Biochemist: The target is a bacterial TfoX C-terminal domain-containing protein, and the binder is an antibody Fv.

Target sequence: MAEVTTLGLGKTMEKKLHSVGIHSAEELMKIGSKQAVFRLKEKYPGTCVVILYHLEAAIRGIEMKQLEDTCKAELKAYFKNMVSGLGENII

Starting design: VH: EVQLVQSGAEVKKPGSSVKVSCKASGYTSSNSLVSWVRQAPGQGLEWMGEIIPSKGTTYYAQKFQGRVTITADESTSTAYMELSSLRSEDTAVYYCARAVSLNGEYVSYWGQGTLVTVSS VL: NFMLTQPHSVSESPGKTVTISCTRSSGSIGLYPVQWYQQRPGSAPTTVIYRGTYRPSGVPDRFSGSIDSSSNSASLTISGLKTEDEADYYCQSLDDISWTDVFGGGTKLTVL

The predicted pose of the binder on its target:
């Protein structure tokens, strides 16, 4: 009912979120997509920017394709800066 | 439209307890958080704690640990905040705020406030 | 624990632009959602910005929010000031260690 799967994230993403201390939709909404993807990237190096878009859309209760281009641009800029701070040299 | 209606103003003596209610009406999502925030006369907003009504999970500000209890009754869409061992400095307006995801937005809606006056 | 520091008051003339800052004392401002609330005298707060930069439906587009990682601050900018904007403004963010919310001290906006 209040599980992260009620945000349409799927079981694989639910398990990953649980592993980084995010156990419910309400916790994900409170902590936000940026902190959530930071935790995921720290633990799962293959985490890509599309995950950040997915988390943001899930928090808003919309489809990822409904995110505005300006929103996606801002999220992408955050992701690149975050990855640089983690010492990764990709994207 | 989400509306939060709180119980009426109360006058209390030091050492007693107060329980303020906060009833939601209108459309609300199943995913919500209810926070309690107070404001002493002429002062700023002070977070007291919150509850995830669907899970019963609570978080409390350290300042209020041991004195505040937050509960929820999902069948009536009502949250409660009880503050015990009242002192004069607990005189304040107490607000509830419900954060909901609605129409692509994640926004807090606030109740009208409940004045609690603690005086001898 | 951390603090959110706001100026105590700001003032500006109608039609002009004002920016209210909200500086986080420790931890990164950009990692957690920042809300901005408007509170007119005698009224409950209302949300004018959520999650750092988004504006709820019904809030005029002259209200905008921004995050500045270099100064570790969030800002609320109000352009085209109107006398009805005279209010107290609060920022709010999360302490994820204790899972508690922190409010800034509030800023009184006077429109002269």
């Amino acid at each position: 009912m209040a599980e992260v799967t009620t945000l349409g994230l799927g079981k694989t993403m639910e398990k990953k979120l649980h592993s980084v201390g995010i156990h419910s939709a309400e916790e994900l909404m409170k902590i936000g997509s940026k902190q959530a993807v930071f935790r995921l990237k720290e633990k799962y190096p293959g985490t890509c920017v599309v995950i950040l878009y997915h988390l943001e859309a899930a928090i808003r209760g919309i489809e990822m394709k409904q995110l505005e281009d300006t929103c996606k641009a801002e999220l992408k800029a955050y992701f690149k800066n975050m990855v640089s701070g983690l010492g990764e040299n990709i994207i | 439209e989400v509306q939060l209606v709180q119980s009426g103003a109360e006058v209390k003596k030091p050492g007693s307890s107060v329980k303020v209610s906060c009833k939601a009406s209108g459309y609300t999502s199943s995913n919500s958080l209810v926070s309690w925030v107070r404001q002493a006369p002429g002062q700023g907003l002070e977070w007291m704690g919150e509850i995830i009504p669907s899970k019963g999970t609570t978080y409390y500000a350290q300042k209020f640990q041991g004195r505040v209890t937050i509960t929820a009754d999902e069948s009536t869409s009502t949250a409660y905040m009880e503050l015990s061992s009242l002192r004069s400095e607990d005189t304040a307006v107490y607000y509830c705020a419900r954060a909901v995801s609605l129409n692509g937005e994640y926004v807090s809606y606030w109740g009208q406030g409940t004045l609690v006056t603690v005086s001898s | 624990n951390f603090m959110l520091t706001q100026p105590h008051s700001v003032s500006e003339s109608p039609g002009k632009t004002v920016t209210i800052s909200c500086t986080r004392s420790s931890g990164s401002i950009g990692l957690y959602p920042v809300q901005w609330y408007q509170q007119r005298p005698g009224s409950a707060p209302t949300t004018v910005i959520y999650r750092g930069t988004y504006r709820p439906s019904g809030v005029p587009d002259r209200f905008s929010g921004s995050i500045d990682s270099s100064s570790n601050s969030a800002s609320l900018t109000i352009s085209g000031l109107k006398t009805e904007d005279e209010a107290d403004y609060y920022c709010q963010s999360l302490d994820d260690i204790s899972w508690t919310d922190v409010f800034g001290g509030g800023t009184k906006l006077t429109v002269l």

Where does the antibody sit?

Structural biologist: On a mostly helical surface that includes target Glu27, Met29, Lys30, Ile31, Gln35, Arg39, Ile59 and Arg60. All structures and outcomes here are computed, so each verdict on binding reflects a prediction about the interface rather than a measurement. Antibody residues take H: or L: for the heavy or light chain, target residues have no prefix, and numbering is sequential along each chain. Every variant is built on the best design so far, the template, and compared with it.

Biochemist: What happens with H:S54I and H:G104M together?

Structural biologist: Originally H:Ser54 grazes Met1 and H:Gly104 grazes Arg60. The pair is predicted to be harmful, and the antibody has no reliable placement. Either larger side chain might crowd its loop, but their effects can't be separated.

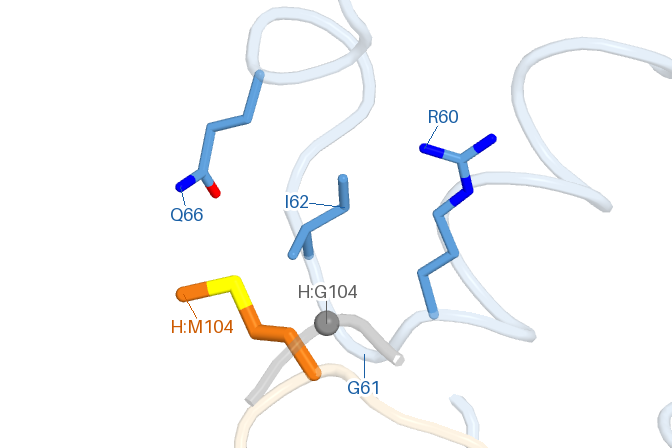
H:G104M near Arg60, Gly61 and Ile62, with the old side chain gray, the new one orange and target residues blue. Here and below, any dashes link polar atoms that lie close in one sampled model; the description keeps to bonds found in a majority of the models.

Biochemist: And the charge reversal H:K55D?

Structural biologist: H:Lys55 only brushes Glu3 and His23. The variant comes out level in the prediction, so the template stays. The aspartate holds no steady contact, while H:Asn31 gains a hydrogen bond to Thr6. The lysine apparently contributes little in this template.

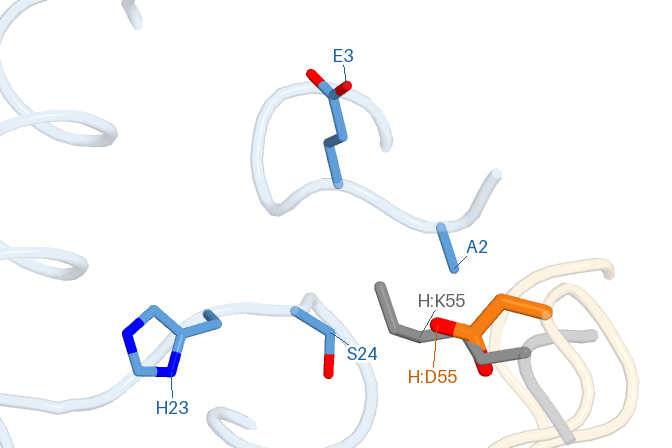
H:K55D beside target Glu3, His23 and Ser24.

Biochemist: What about L:W99F, in the third light-chain loop?

Structural biologist: L:Trp99 lies against Glu27, Lys30 and Ile31. With phenylalanine, the antibody is expected to be a weaker binder. No dependable pose emerges, but the smaller ring probably can't cover the same stretch of helix.

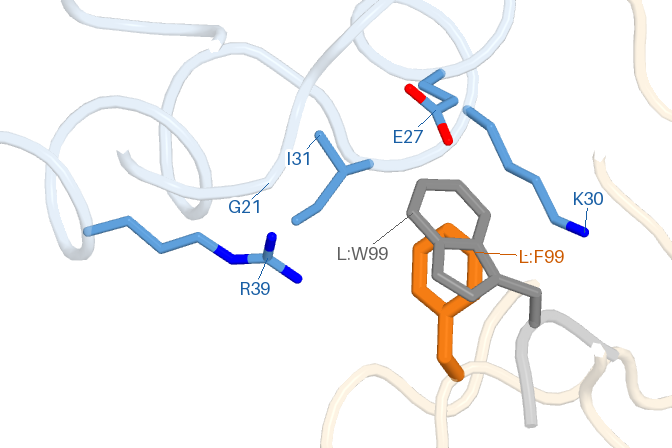
L:W99F with target Glu27, Lys30 and Ile31.

Biochemist: And L:W99D at the same position?

Structural biologist: This replaces the same tryptophan packing, and it comes out far behind in the prediction, with no trustworthy pose. Aspartate likely gives up the broad nonpolar surface while bringing negative charge near Glu27.

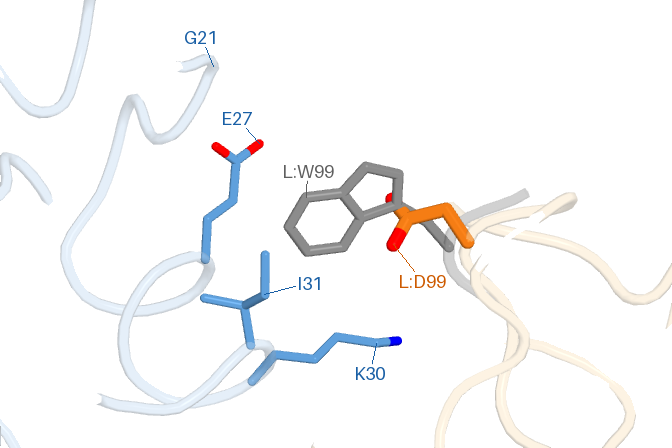
L:W99D laid onto the earlier design's pose, near target Glu27, Lys30 and Ile31.

Biochemist: How does L:Y54A fare?

Structural biologist: L:Tyr54 rests against Arg60 and hydrogen bonds to it. Trimming it is predicted to be harmless but no gain, so it isn't kept. Alanine makes no lasting contact, and the salt bridge from L:Arg51 to Glu56 goes too. These interactions seem dispensable, however attractive they look.

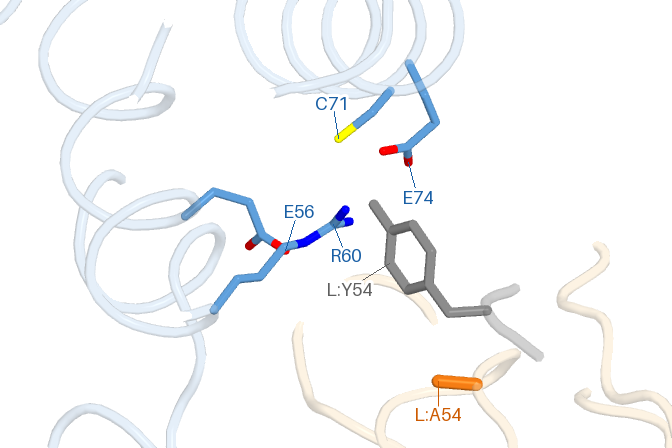
L:Y54A near target Glu56 and Arg60.

Biochemist: What does H:A99R do in the third heavy-chain loop?

Structural biologist: H:Ala99 has no consistent contact with the target. The substitution is computed to be favorable and enters the template. Arginine just reaches Lys30, while hydrogen bonds appear from H:Asn31 to Thr6 and from H:Lys55 to the His23 backbone. Its own faint contact doesn't explain the gain, which may come from a shift in how the loops sit.

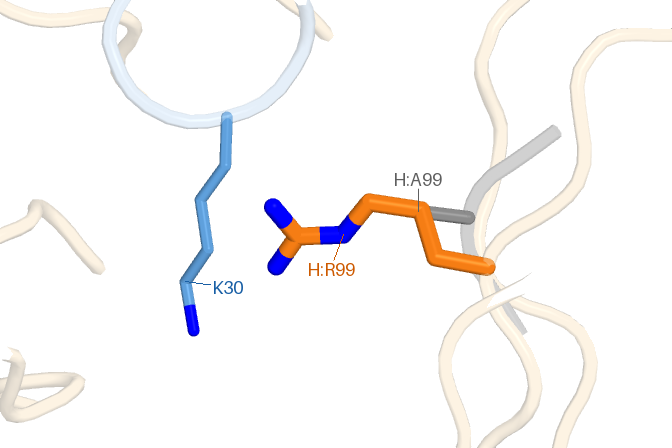
H:A99R beside target Lys30.

Biochemist: What about combining L:L94D and L:D101Q?

Structural biologist: L:Leu94 sits against Lys30 and Ile31, and L:Asp101 forms a salt bridge with Lys30. This variant is expected to be a much weaker binder, and its placement is uncertain. One change puts charge into a nonpolar contact and the other removes a charge partner. Either or both could be responsible.

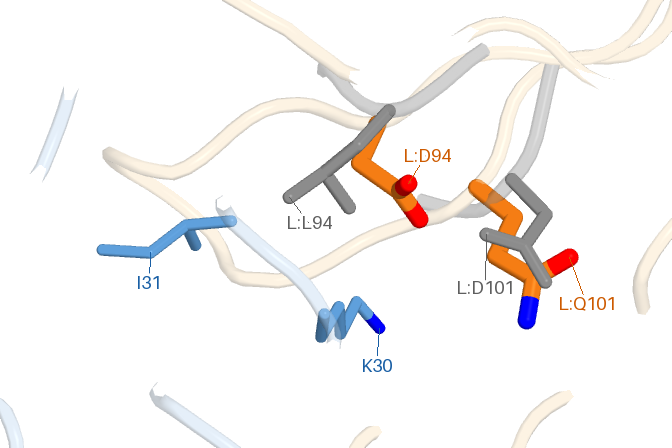
L:L94D and L:D101Q with target Lys30 and Ile31.

Biochemist: And L:L31M, in the first light-chain loop?

Structural biologist: L:Leu31 touches Tyr78. Methionine comes out ahead in the prediction and is carried forward. It keeps Tyr78 and adds Lys34 and Gln35, and a close approach between the like charges of L:Arg51 and Arg60 disappears. The longer, flexible side chain plausibly fits better across these helices.

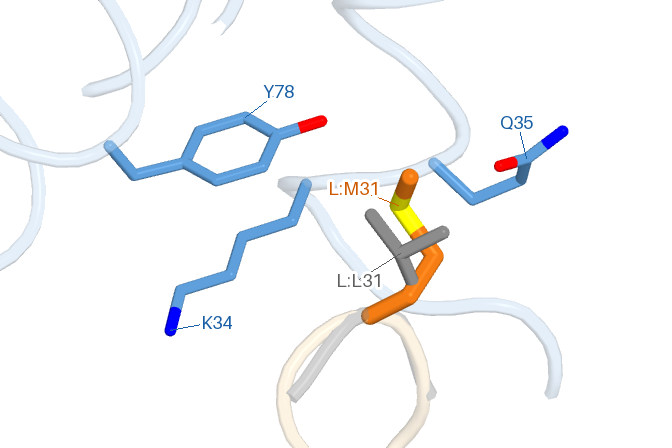
L:L31M among target Lys34, Gln35 and Tyr78.

Biochemist: What follows from L:D96Y?

Structural biologist: L:Asp96 contacts Ile31, hydrogen bonds to Gln35 and makes a salt bridge with Arg39. Tyrosine is predicted to be very harmful, leaving no convincing pose. A neutral ring can't replace the charge pairing and may be too bulky here.

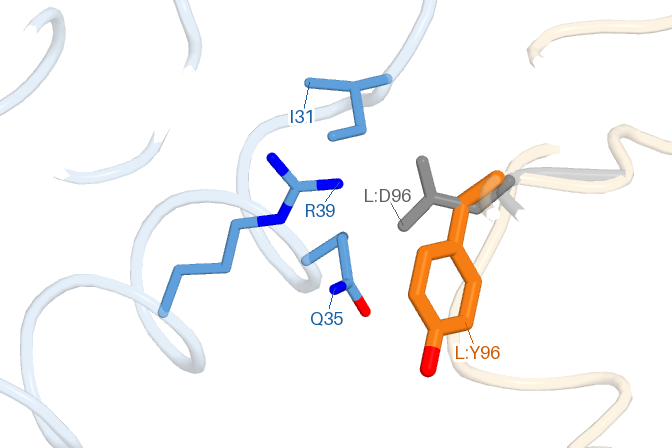
L:D96Y with target Ile31, Gln35 and Arg39.

Biochemist: How about H:E50G?

Structural biologist: H:Glu50 lies along Lys30 and pairs with its charge. Glycine is computed to be strongly unfavorable, and the complex can't be placed with confidence. Removing the side chain presumably leaves a gap and deprives the lysine of an acidic partner.

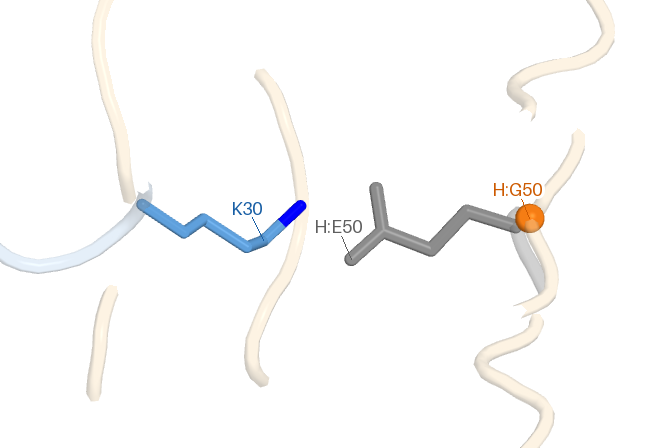
H:E50G beside target Lys30.

Biochemist: What does L:W99R give?

Structural biologist: The tryptophan still covers Glu27, Lys30 and Ile31 in this template. Arginine comes out far behind in the prediction, without a reliable pose. Since phenylalanine and aspartate also lose, the position seems to need a large aromatic face, with either charge a particularly poor substitute.

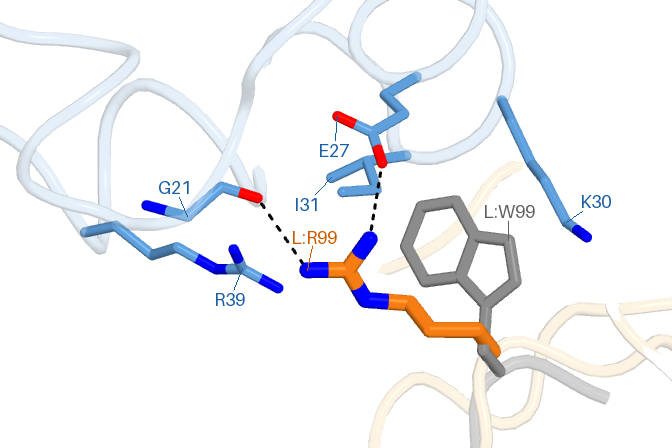
L:W99R near target Glu27, Lys30 and Ile31.

Biochemist: And H:N31G, in the first heavy-chain loop?

Structural biologist: H:Asn31 hydrogen bonds to Thr6 and leans on Met29. The substitution is computed to be neutral, and the template is unchanged. Glycine only skims Met1 and Glu26, but H:Lys55 gains a salt bridge with Glu3, which may offset the loss.

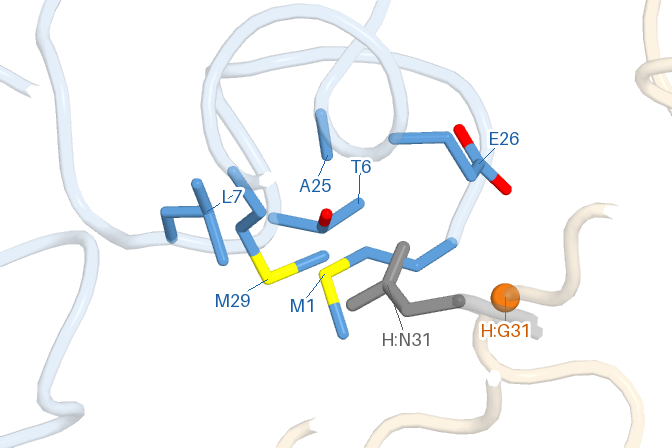
H:N31G with target Met1, Thr6, Glu26 and Met29.

Biochemist: What happens with L:R51L?

Structural biologist: L:Arg51 forms a salt bridge with Glu56 and touches Ile59. Leucine is predicted to be harmless, though no better, so arginine stays. The leucine lies against Ile59 and Arg60. Elsewhere H:Asn31 leaves Met29, and the hydrogen bonds from H:Lys55 to His23 and L:Asp96 to Gln35 disappear. Nonpolar packing may roughly compensate for what is lost.

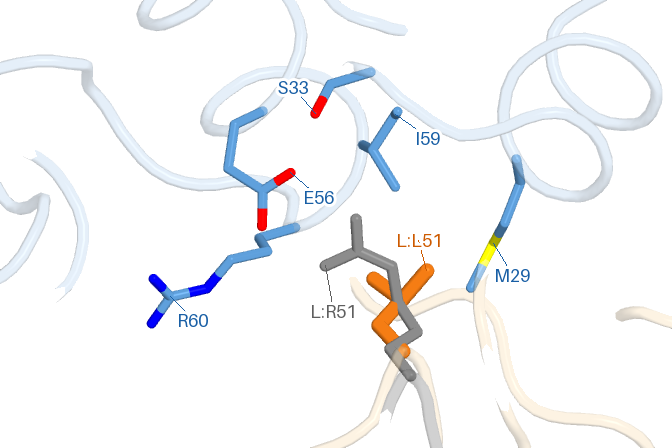
L:R51L near target Glu56, Ile59 and Arg60.

Biochemist: How does H:Y106V compare?

Structural biologist: H:Tyr106 rests on Met29. The valine variant is expected to be a stronger binder and becomes the template. Valine contacts Met29, Ile59 and Arg60. H:Ser101 now hydrogen bonds to the backbones of Ile59 and Arg60, and H:Gly104 bonds backbone to backbone with Arg60. Meanwhile H:Asn31 loses Met29, H:Ile52 loses Glu27, and H:Lys55 loses His23. The smaller side chain probably lets its loop settle closer, outweighing those losses.

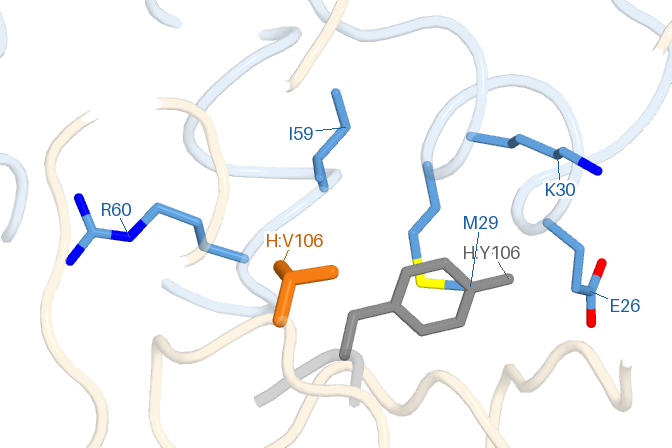
H:Y106V among target Met29, Ile59 and Arg60.

Biochemist: What about L:Y32K together with L:L94I?

Structural biologist: L:Tyr32 lies against Ile31 and Gln35, hydrogen bonding to the latter, and L:Leu94 touches Lys30 and Ile31. The pair is predicted to be helpful, and both join the template. Lysine keeps a hydrogen bond to Gln35 and isoleucine keeps Lys30, but both release Ile31. L:Asp96 gains packing against Ile31, H:Tyr59 against Lys30, and L:Met31 forms a backbone hydrogen bond with Gln35. The neighbors may fit more snugly, though neither substitution can be credited alone.

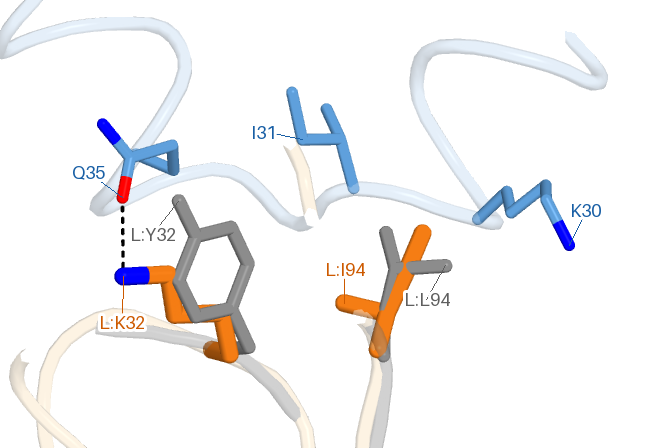
L:Y32K and L:L94I with target Lys30, Ile31 and Gln35.

Biochemist: And H:S32D?

Structural biologist: H:Ser32 makes only glancing contact with Glu26. Aspartate is computed to be strongly unfavorable. Its contact with Glu26 is just as slight, so contacts alone don't explain the result. Repulsion between the acids is plausible, since charges act without touching.

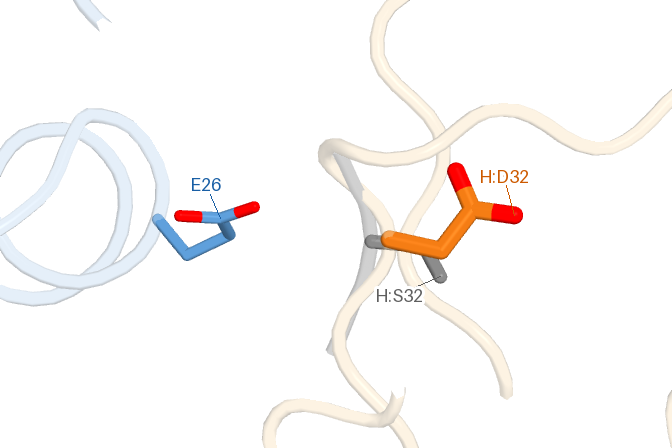
H:S32D beside target Glu26.

Biochemist: Which design is best overall?

Structural biologist: The one carrying H:A99R, H:Y106V, L:L31M, L:Y32K and L:L94I. It comes out far ahead of the start in the prediction, with a confidently modelled interface.

Its sequence: VH: EVQLVQSGAEVKKPGSSVKVSCKASGYTSSNSLVSWVRQAPGQGLEWMGEIIPSKGTTYYAQKFQGRVTITADESTSTAYMELSSLRSEDTAVYYCARRVSLNGEVVSYWGQGTLVTVSS VL: NFMLTQPHSVSESPGKTVTISCTRSSGSIGMKPVQWYQQRPGSAPTTVIYRGTYRPSGVPDRFSGSIDSSSNSASLTISGLKTEDEADYYCQSIDDISWTDVFGGGTKLTVL

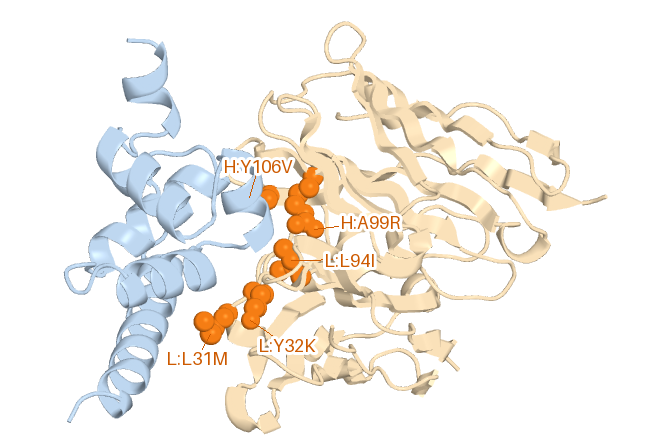
The whole final complex, with the target pale blue, the binder pale orange and side chains that differ from the start as orange spheres.

Biochemist: So what does this target want from a binder?

Structural biologist: The predictions favor acidic partners for its basic residues: H:Glu50 and L:Asp101 at Lys30, and L:Asp96 at Arg39. They favor tryptophan at L:99, spanning Glu27, Lys30 and Ile31, with a branched nonpolar residue at L:94. The case for L:94 and L:101 is less direct, because they change only in paired substitutions.

Around that core, they prefer flexible methionine at L:31 by Gln35 and Tyr78, arginine at H:99, and compact valine at H:106, with its loop hydrogen bonding to the target backbone around Arg60. Lysine suits L:32, at least alongside isoleucine at L:94. Positions H:31, H:55, L:51 and L:54 tolerate the substitutions tried. The things to avoid are removing the core acids, shrinking or charging L:Trp99, and placing an acid at H:32, next to Glu26.